# Substitutions in a minibinder against wheat glutathione S-transferase 2

The binder covers a largely helical surface on the C-terminal domain of glutathione S-transferase 2 from *Triticum aestivum*. Aliphatic and aromatic side chains line much of this surface, with charged residues along its margins. The binder, 92 residues long, meets it through its second and third helices.

Target sequence: GIEELAMVDVWTEVEAQQYYPAISPVVFECIIIPFIIPGGGAAPNQTVVDESLERLRGVLGIYEARLEKSRYLAGDSISFADLNHIPFTFYFMTTPYAKVFDEYPKVKAWWEMLMARPAVQRVCKHMPTEF

Starting binder sequence: ERLLRILSRSGDDEDDIDDIAEFVMPLWAEFVRRATRRVKREVDEIQRRAASSGSDDSDDEVEILRAIRRLRSSFEAYHQLFKILLRRLLSS

Modelled complex:
């Protein structure tokens, strides 16, 4: 119904405006930038990483509270509001900072539930681990 | 055509979500990969020119940082585009 679509829109926007800006600089500094600049001279900018992780912890706290009340972000059924998180979270989990999710048990369980879906597993086979 | 095939399906909402994910997410991954590789090639060219001139130029460093910023902007644009596409598929 309209209420379910509105919740999908809300949580899709939360991902775009809050989650993505918090998690993507960590992925960029730890994964993307080292691939682009050969020779390894670009160690991660730790100030950017630390600031981004602080922001991410704030966002994950909001997600934790939501997921205490709802099976998926937008309700009881999986939606694209959940799926939009997969690309950057997949790569974030390969960084040394993946353990941040251990601080948020409901968020971690939500991620594990998404990754357990056969369709998501098939998608992740196409996610490049080498650029 | 693949989008039209998905839109012509009617049935279980959970099956539709999985089908849409399998359609949309590989497109996302491919755009990210291509944009990243394009910027990698651009940076390699800049570094090749700098090595030929025998010294690093501060203009070259600025050019590399601009290329990385364009990549971040591309990721943001692709994120917004696929959000719009996903919303349209859910509402049709």
């Amino acid at each position: 119904g309209i209420e379910e679509l509105a919740m999908v829109d809300v949580w899709t926007e939360v991902e775009a405006q809050q989650y993505y800006p918090a998690i993507s600089p960590v992925v960029f500094e730890c994964i993307i930038i080292p691939f682009i600049i050969p020779g390894g001279g670009a160690a991660p900018n730790q100030t950017v990483v630390d600031e981004s992780l602080e922001r991410l912890r704030g966002v994950l706290g909001i997600y934790e509270a939501r997921l205490e009340k709802s099976r998926y972000l937008a309700g009881d059924s999986i939606s694209f509001a959940d799926l939009n998180h997969i690309p950057f979270t997949f790569y974030f989990m390969t960084t040394p900072y993946a353990k941040v999710f251990d601080e948020y048990p409901k968020v971690k369980a939500w991620w594990e539930m998404l990754m357990a879906r056969p369709a998501v597993q098939r998608v992740c086979k196409h996610m490049p681990t080498e650029f | 055509e693949r989008l039209l095939r998905i839109l012509s399906r009617s049935g279980d909402d959970e099956d539709d979500i999985d089908d849409i994910a399998e359609f949309v997410m590989p497109l996302w991954a491919e755009f990210v990969r291509r944009a990243t590789r394009r910027v990698k090639r651009e940076v390699d060219e800049i570094q090749r020119r700098a090595a030929s001139s025998g010294s690093d130029d501060s203009d070259d460093e600025v050019e590399i940082l601009r290329a990385i910023r364009r990549l971040r902007s591309s990721f943001e644009a692709y994120h917004q585009l696929f959000k719009i596409l996903l919303r349209r598929l859910l509402s049709s």

All structures and binding effects described here are computed predictions, not measurements. Each mutant is built from and compared with the reference, the best design up to that point. Residues belong to the binder unless assigned to the target.

## 1. M25L, V32F and K83R

The mutant carrying M25L, V32F and K83R is predicted to grip the target more tightly than the starting design, and becomes the reference. In helix 2, L25 keeps methionine's contacts with target I86 and V123 and adds target P87. F32 reaches target F88 and F131, where valine had no stable partner. In helix 3, R83 settles against target T12 and A16, which lysine only grazed, and forms a salt bridge with target E13. Fuller packing and the new charge pair may both contribute.

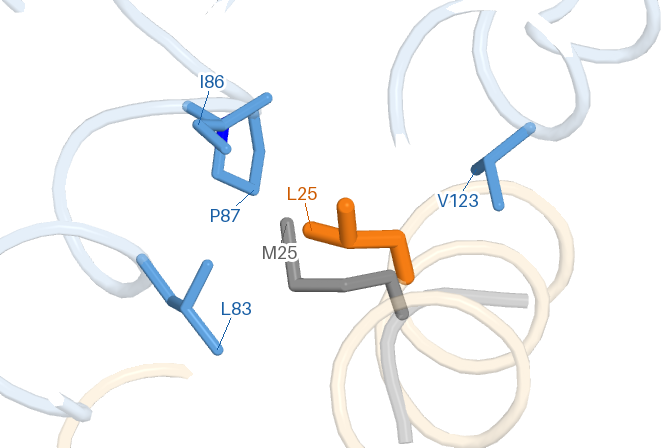
M25L beside target L83, I86, P87 and V123, with the old side chain gray, the new one orange and target residues blue. The close-ups each come from a single predicted structure, whose polar contacts are dashed; the text follows the consensus of the predictions, so the two can differ.

## 2. T36N and H79M

With T36N and H79M, modelled binding moves upward, and both substitutions are retained. N36, in helix 2, stays against target F35 but exchanges target I36 and F131 for target I32. M79, in helix 3, gives up histidine's hydrogen bond to target E15, keeps target Y20 and gains target F88. A flexible, nonpolar chain plausibly suits these aromatic neighbours. R83 meanwhile switches its salt bridge from target E13 to target E15.

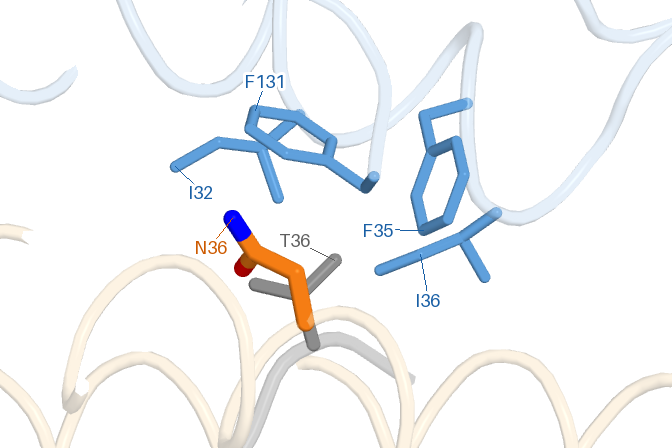
T36N with target I32, F35, I36 and F131.

## 3. N36Q, D44A and L86F

Adding N36Q, D44A and L86F is expected to weaken binding, so the reference stands. Q36 extends to target F131 as R37 loses that contact. F86, in helix 3, adds target L83 and N84 to leucine's contact with target F80, while position 44 stays away from the target. The larger side chains touch more of the surface, and the contacts do not explain the decline.

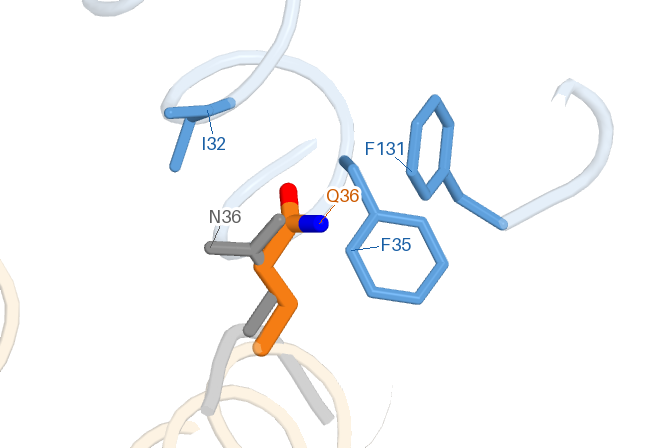
N36Q with target I32, F35 and F131.

## 4. E22L, L71F and M79Y

The combination of E22L, L71F and M79Y is predicted to bind less well than the reference and is set aside. L22, in helix 2, still meets target A119 but loses glutamate's contact with target V123 and its salt bridge to target R122. F71 keeps target F28, and Y79 keeps target Y20 and F88, so neither ring finds a new partner. The missing charge pair is a plausible cause.

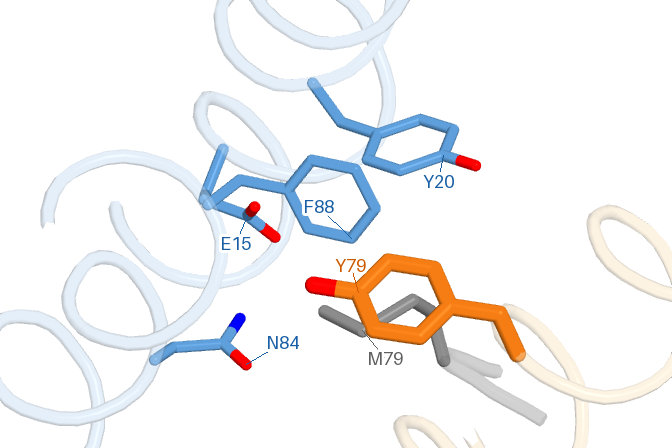
M79Y with target E15, Y20, N84 and F88.

## 5. E22V, L25Q and M79I

The predicted grip of the E22V, L25Q and M79I mutant is far looser, and it is discarded. No reliable bound structure emerges, so any explanation rests on the reference. Valine cannot pair with target R122, glutamine brings a polar amide to the nonpolar patch of target I86, P87 and V123, and branched isoleucine may fit poorly beside target Y20 and F88.

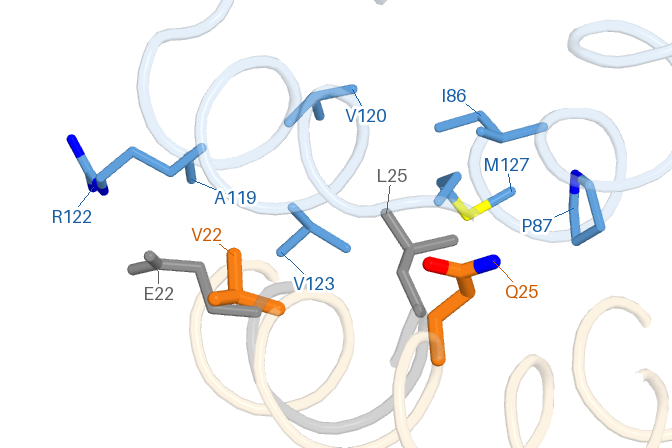
L25Q and E22V, laid onto the reference pose, with target I86, P87, A119, V120, R122, V123 and M127.

## 6. E22D and I68V

After E22D and I68V, modelled binding falls sharply, and the reference is unchanged. The mutant cannot be placed on the target with confidence. Each substitution shortens a side chain by one carbon. Aspartate retains the charge but may not reach target R122 as glutamate does, and valine may fall short of target I33, the partner of I68 in helix 3.

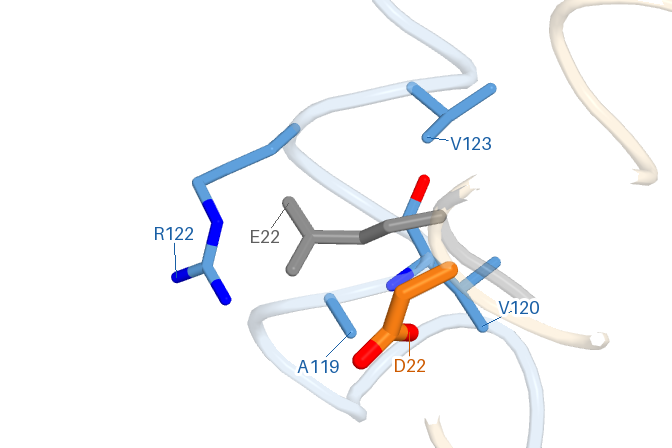
E22D, laid onto the reference pose, with target A119, V120, R122 and V123.

## 7. F32K and M79Y

Introducing F32K and M79Y is expected to make binding much weaker, and neither is kept. The mutant has no dependable binding geometry. In the reference, F32 lies among target I32, Y91 and F131, where a charged lysine would probably be a poor replacement. M79Y still allowed a bound structure in mutant 4, which casts suspicion on F32K, although the accompanying substitutions differ.

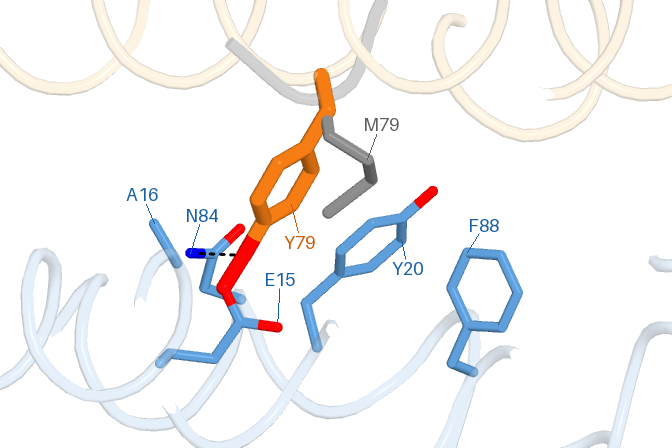
M79Y with target E15, A16, Y20, N84 and F88.

## 8. E22D, L25D and M79F

Against the reference, E22D, L25D and M79F together give far poorer predicted binding and are dropped. The position of the binder is again uncertain. D25 would place a carboxylate against target I86, P87 and V123, where shedding its water should be costly. The shortened acid at 22 and the rigid ring at 79 may add to the loss.

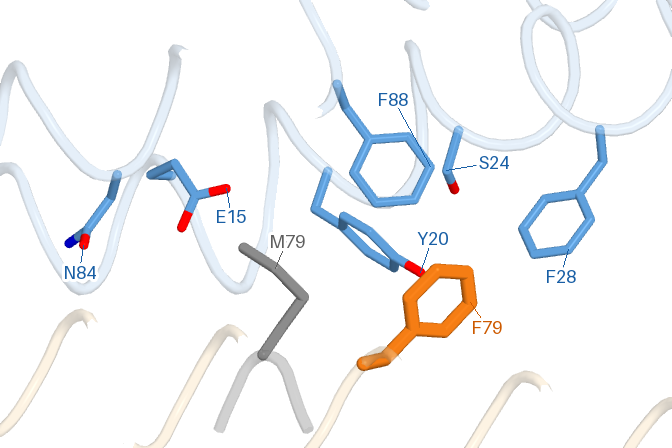
M79F, laid onto the reference pose, with target E15, Y20, S24, F28, N84 and F88.

## 9. D18A, E22F and L90K

The mutant with D18A, E22F and L90K holds the target more loosely in the prediction and is not pursued. In helix 2, A18 loses the salt bridge to target R117, and F22 only brushes target R122 and V123. Near the end of helix 3, K90 stays beside target F80 and trades target V8 for target L5. Removing the acids that face these target arginines probably costs binding.

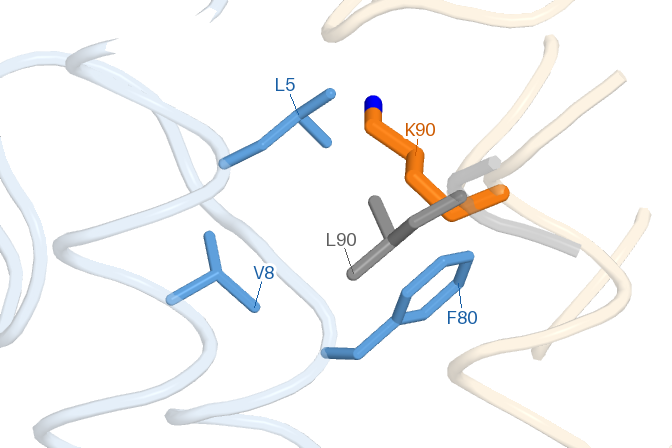
L90K with target L5, V8 and F80.

## 10. L25M, S58A and R72K

Modelled binding moves downward with L25M, S58A and R72K, leaving the reference in place. M25 touches the same target residues as leucine, and position 58 remains off the interface. K72, in helix 3, stays against target F28 but lacks arginine's salt bridge to target E29. P26 also loses target V123, and R33 loses target P128. These changes do not single out a cause.

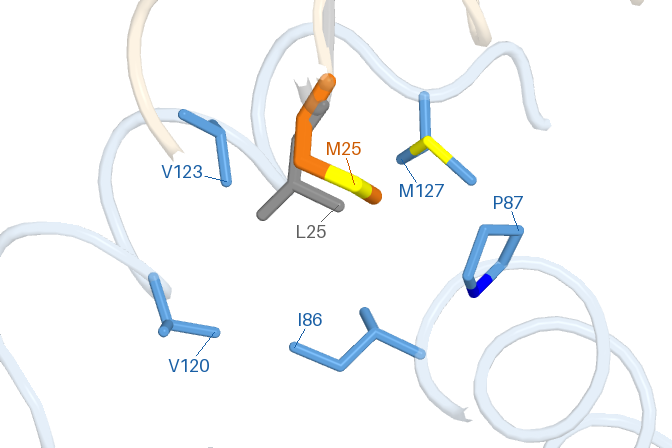
L25M with target I86, P87, V120, V123 and M127.

## 11. P26R and R72K

Adding P26R and R72K is expected to make binding much tighter, and this mutant becomes the reference. R26 contacts target H126, whereas proline lay against target V123. Replacing a proline within helix 2 also restores a backbone amide hydrogen, which may steady the helix. K72 again lacks the salt bridge to target E29, so that pair appears dispensable. Since R72K also occurs in the weaker mutant 10, P26R is the likelier source of the gain, though it is not tested alone.

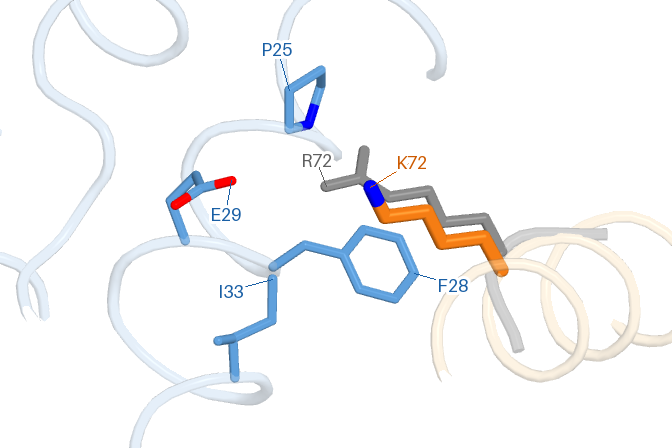
R72K with target P25, F28, E29 and I33.

## 12. E22Y, M79K and L90Y

The set E22Y, M79K and L90Y is predicted to bind far less well than the reference and is rejected. Y22 lies against target R122 and V123 but cannot form the salt bridge. K79 leaves target F88 and pairs with target E15, which R83 gives up. Y90 gains target L5 and a hydrogen bond to the backbone of target F80. The new interactions apparently fail to offset those lost.

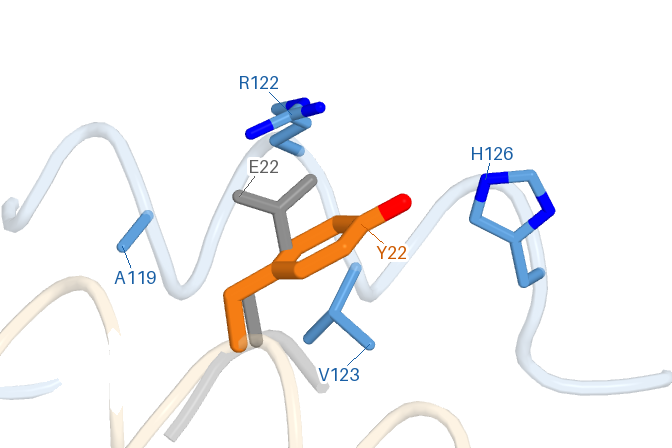
E22Y with target A119, R122, V123 and H126.

## 13. I20V, W28F and V39T

With I20V, W28F and V39T, the predicted grip tightens, and all three enter the reference. In helix 2, F28 keeps tryptophan's contacts with target P87, F88 and M127 but releases target Y91. T39 meets target I36 as valine did, and position 20 has no lasting contact before or after. I64 now reaches target I37, and M79 reaches target P87. The smaller ring may let the helices settle closer, although its contribution is not isolated.

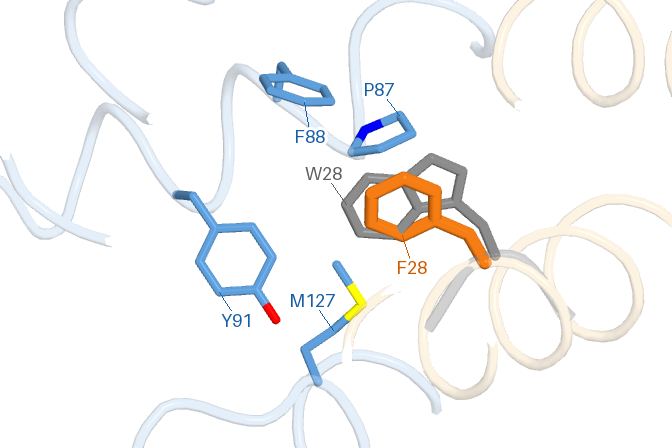
W28F with target P87, F88, Y91 and M127.

## 14. L4E and E76A

After L4E and E76A, modelled binding moves neither up nor down appreciably, and the reference is kept. Position 4, in helix 1, lies away from the target, and position 76, in helix 3, only skims target Y20 with either side chain. I64 loses target I37 without evident cost.

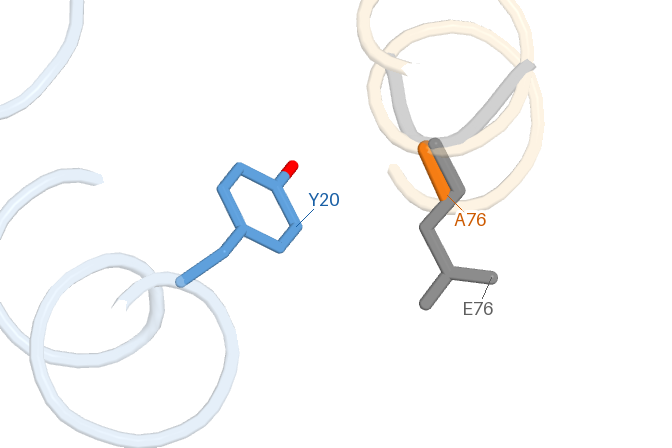
E76A with target Y20.

## 15. S10L, L71N and E76A

Introducing S10L, L71N and E76A is expected to make little difference to binding, and they are not adopted. Position 10 lies in a loop clear of the target, and A76 remains marginal. L71 by now only grazes target I32 and I36, and asparagine sits similarly, also skimming target F28. Such slight contact may explain why a polar residue is tolerated.

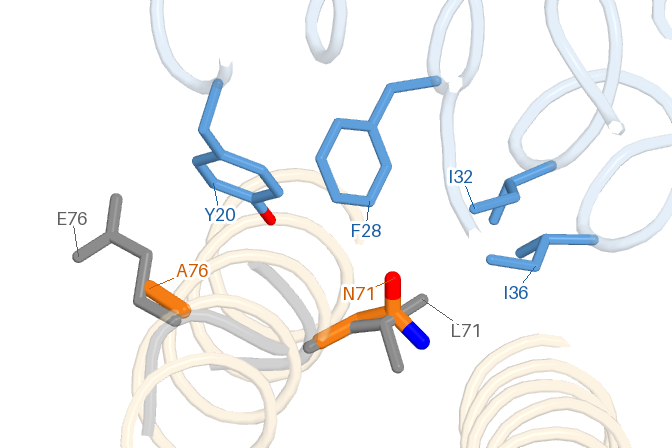
L71N and E76A with target Y20, F28, I32 and I36.

## 16. S55W and L89K

Compared with the reference, S55W with L89K gives much poorer predicted binding and is discarded. Neither position 55, in a loop, nor position 89, in helix 3, engages the target before or after. Elsewhere, M79 loses target P87, R83 loses target N84 and L86 loses target L83. A disturbance of helix 3 is possible, but the contacts do not account for so large a fall.

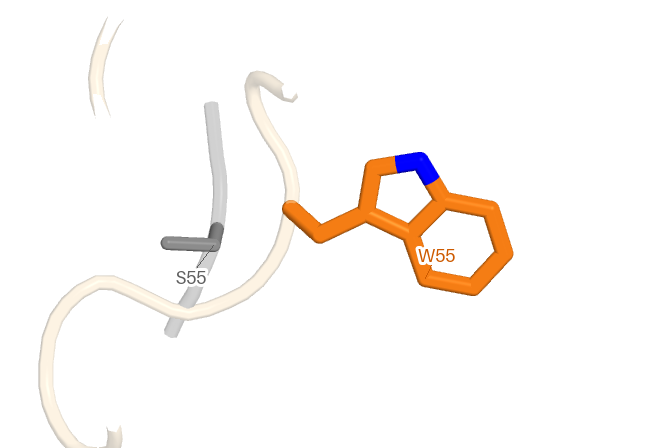
S55W, with no target residue close enough to be drawn.

## 17. S58A and S91H

The predicted grip of the S58A and S91H mutant is about the same as that of the reference, which stays. Position 58 remains off the interface, and H91, in the terminal loop, loses serine's glancing contact with target F80. E22 also loses target V123, with little apparent effect.

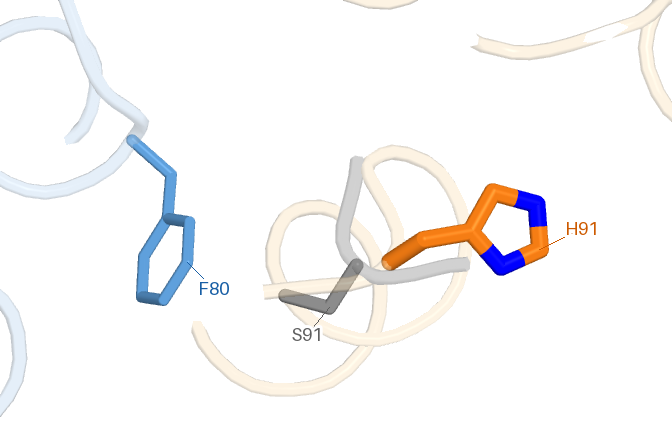
S91H with target F80.

## The resulting design and the target's preferences

The best design is mutant 13, predicted with a confident interface and far stronger binding than the starting design. It carries I20V, M25L, P26R, W28F, V32F, T36N, V39T, R72K, H79M and K83R.

Final binder sequence: ERLLRILSRSGDDEDDIDDVAEFVLRLFAEFFRRANRRTKREVDEIQRRAASSGSDDSDDEVEILRAIRRLKSSFEAYMQLFRILLRRLLSS

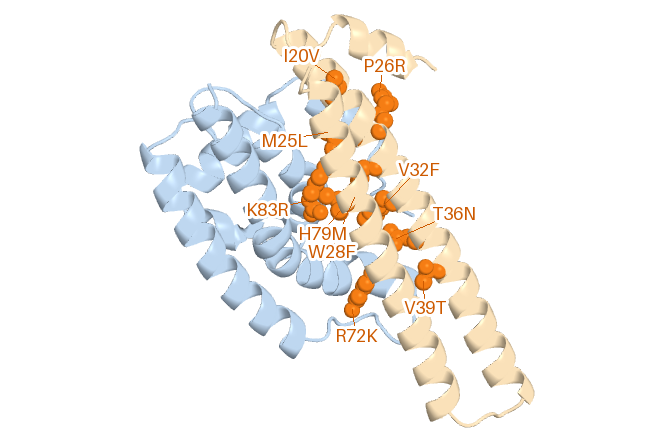
The final complex, with the target pale blue, the binder pale orange and side chains that differ from the start as orange spheres.

The predictions favor a nonpolar centre of moderately sized side chains. L25 covers target I86, P87 and V123; F28 meets target P87, F88 and M127; and F32 lies among target I32, Y91, P128 and F131. Flexible M79 sits against target Y20, P87 and F88, with F75 beside it. N36 and I68 extend the interface over target I32, I33 and F35.

At the margins, the predictions favor complementary polar groups: E14 and D18 for target R117, E22 for target R122, R83 for target E15 and R87 for target D9. They also favor arginine over proline at 26, where it hydrogen-bonds to target H126 in the final design.

Because substitutions come in groups, the cautions are inferences. Every mutant that replaces E22 or M79, or puts a polar or charged residue at 25 or 32, has weaker predicted binding. Positions 4, 10, 58, 76 and 91 appear tolerant, but distance from the target is no guarantee, as S55W with L89K shows. The predictions favor preserving the nonpolar centre and the acids facing the target's arginines over adding bulk to gain contacts.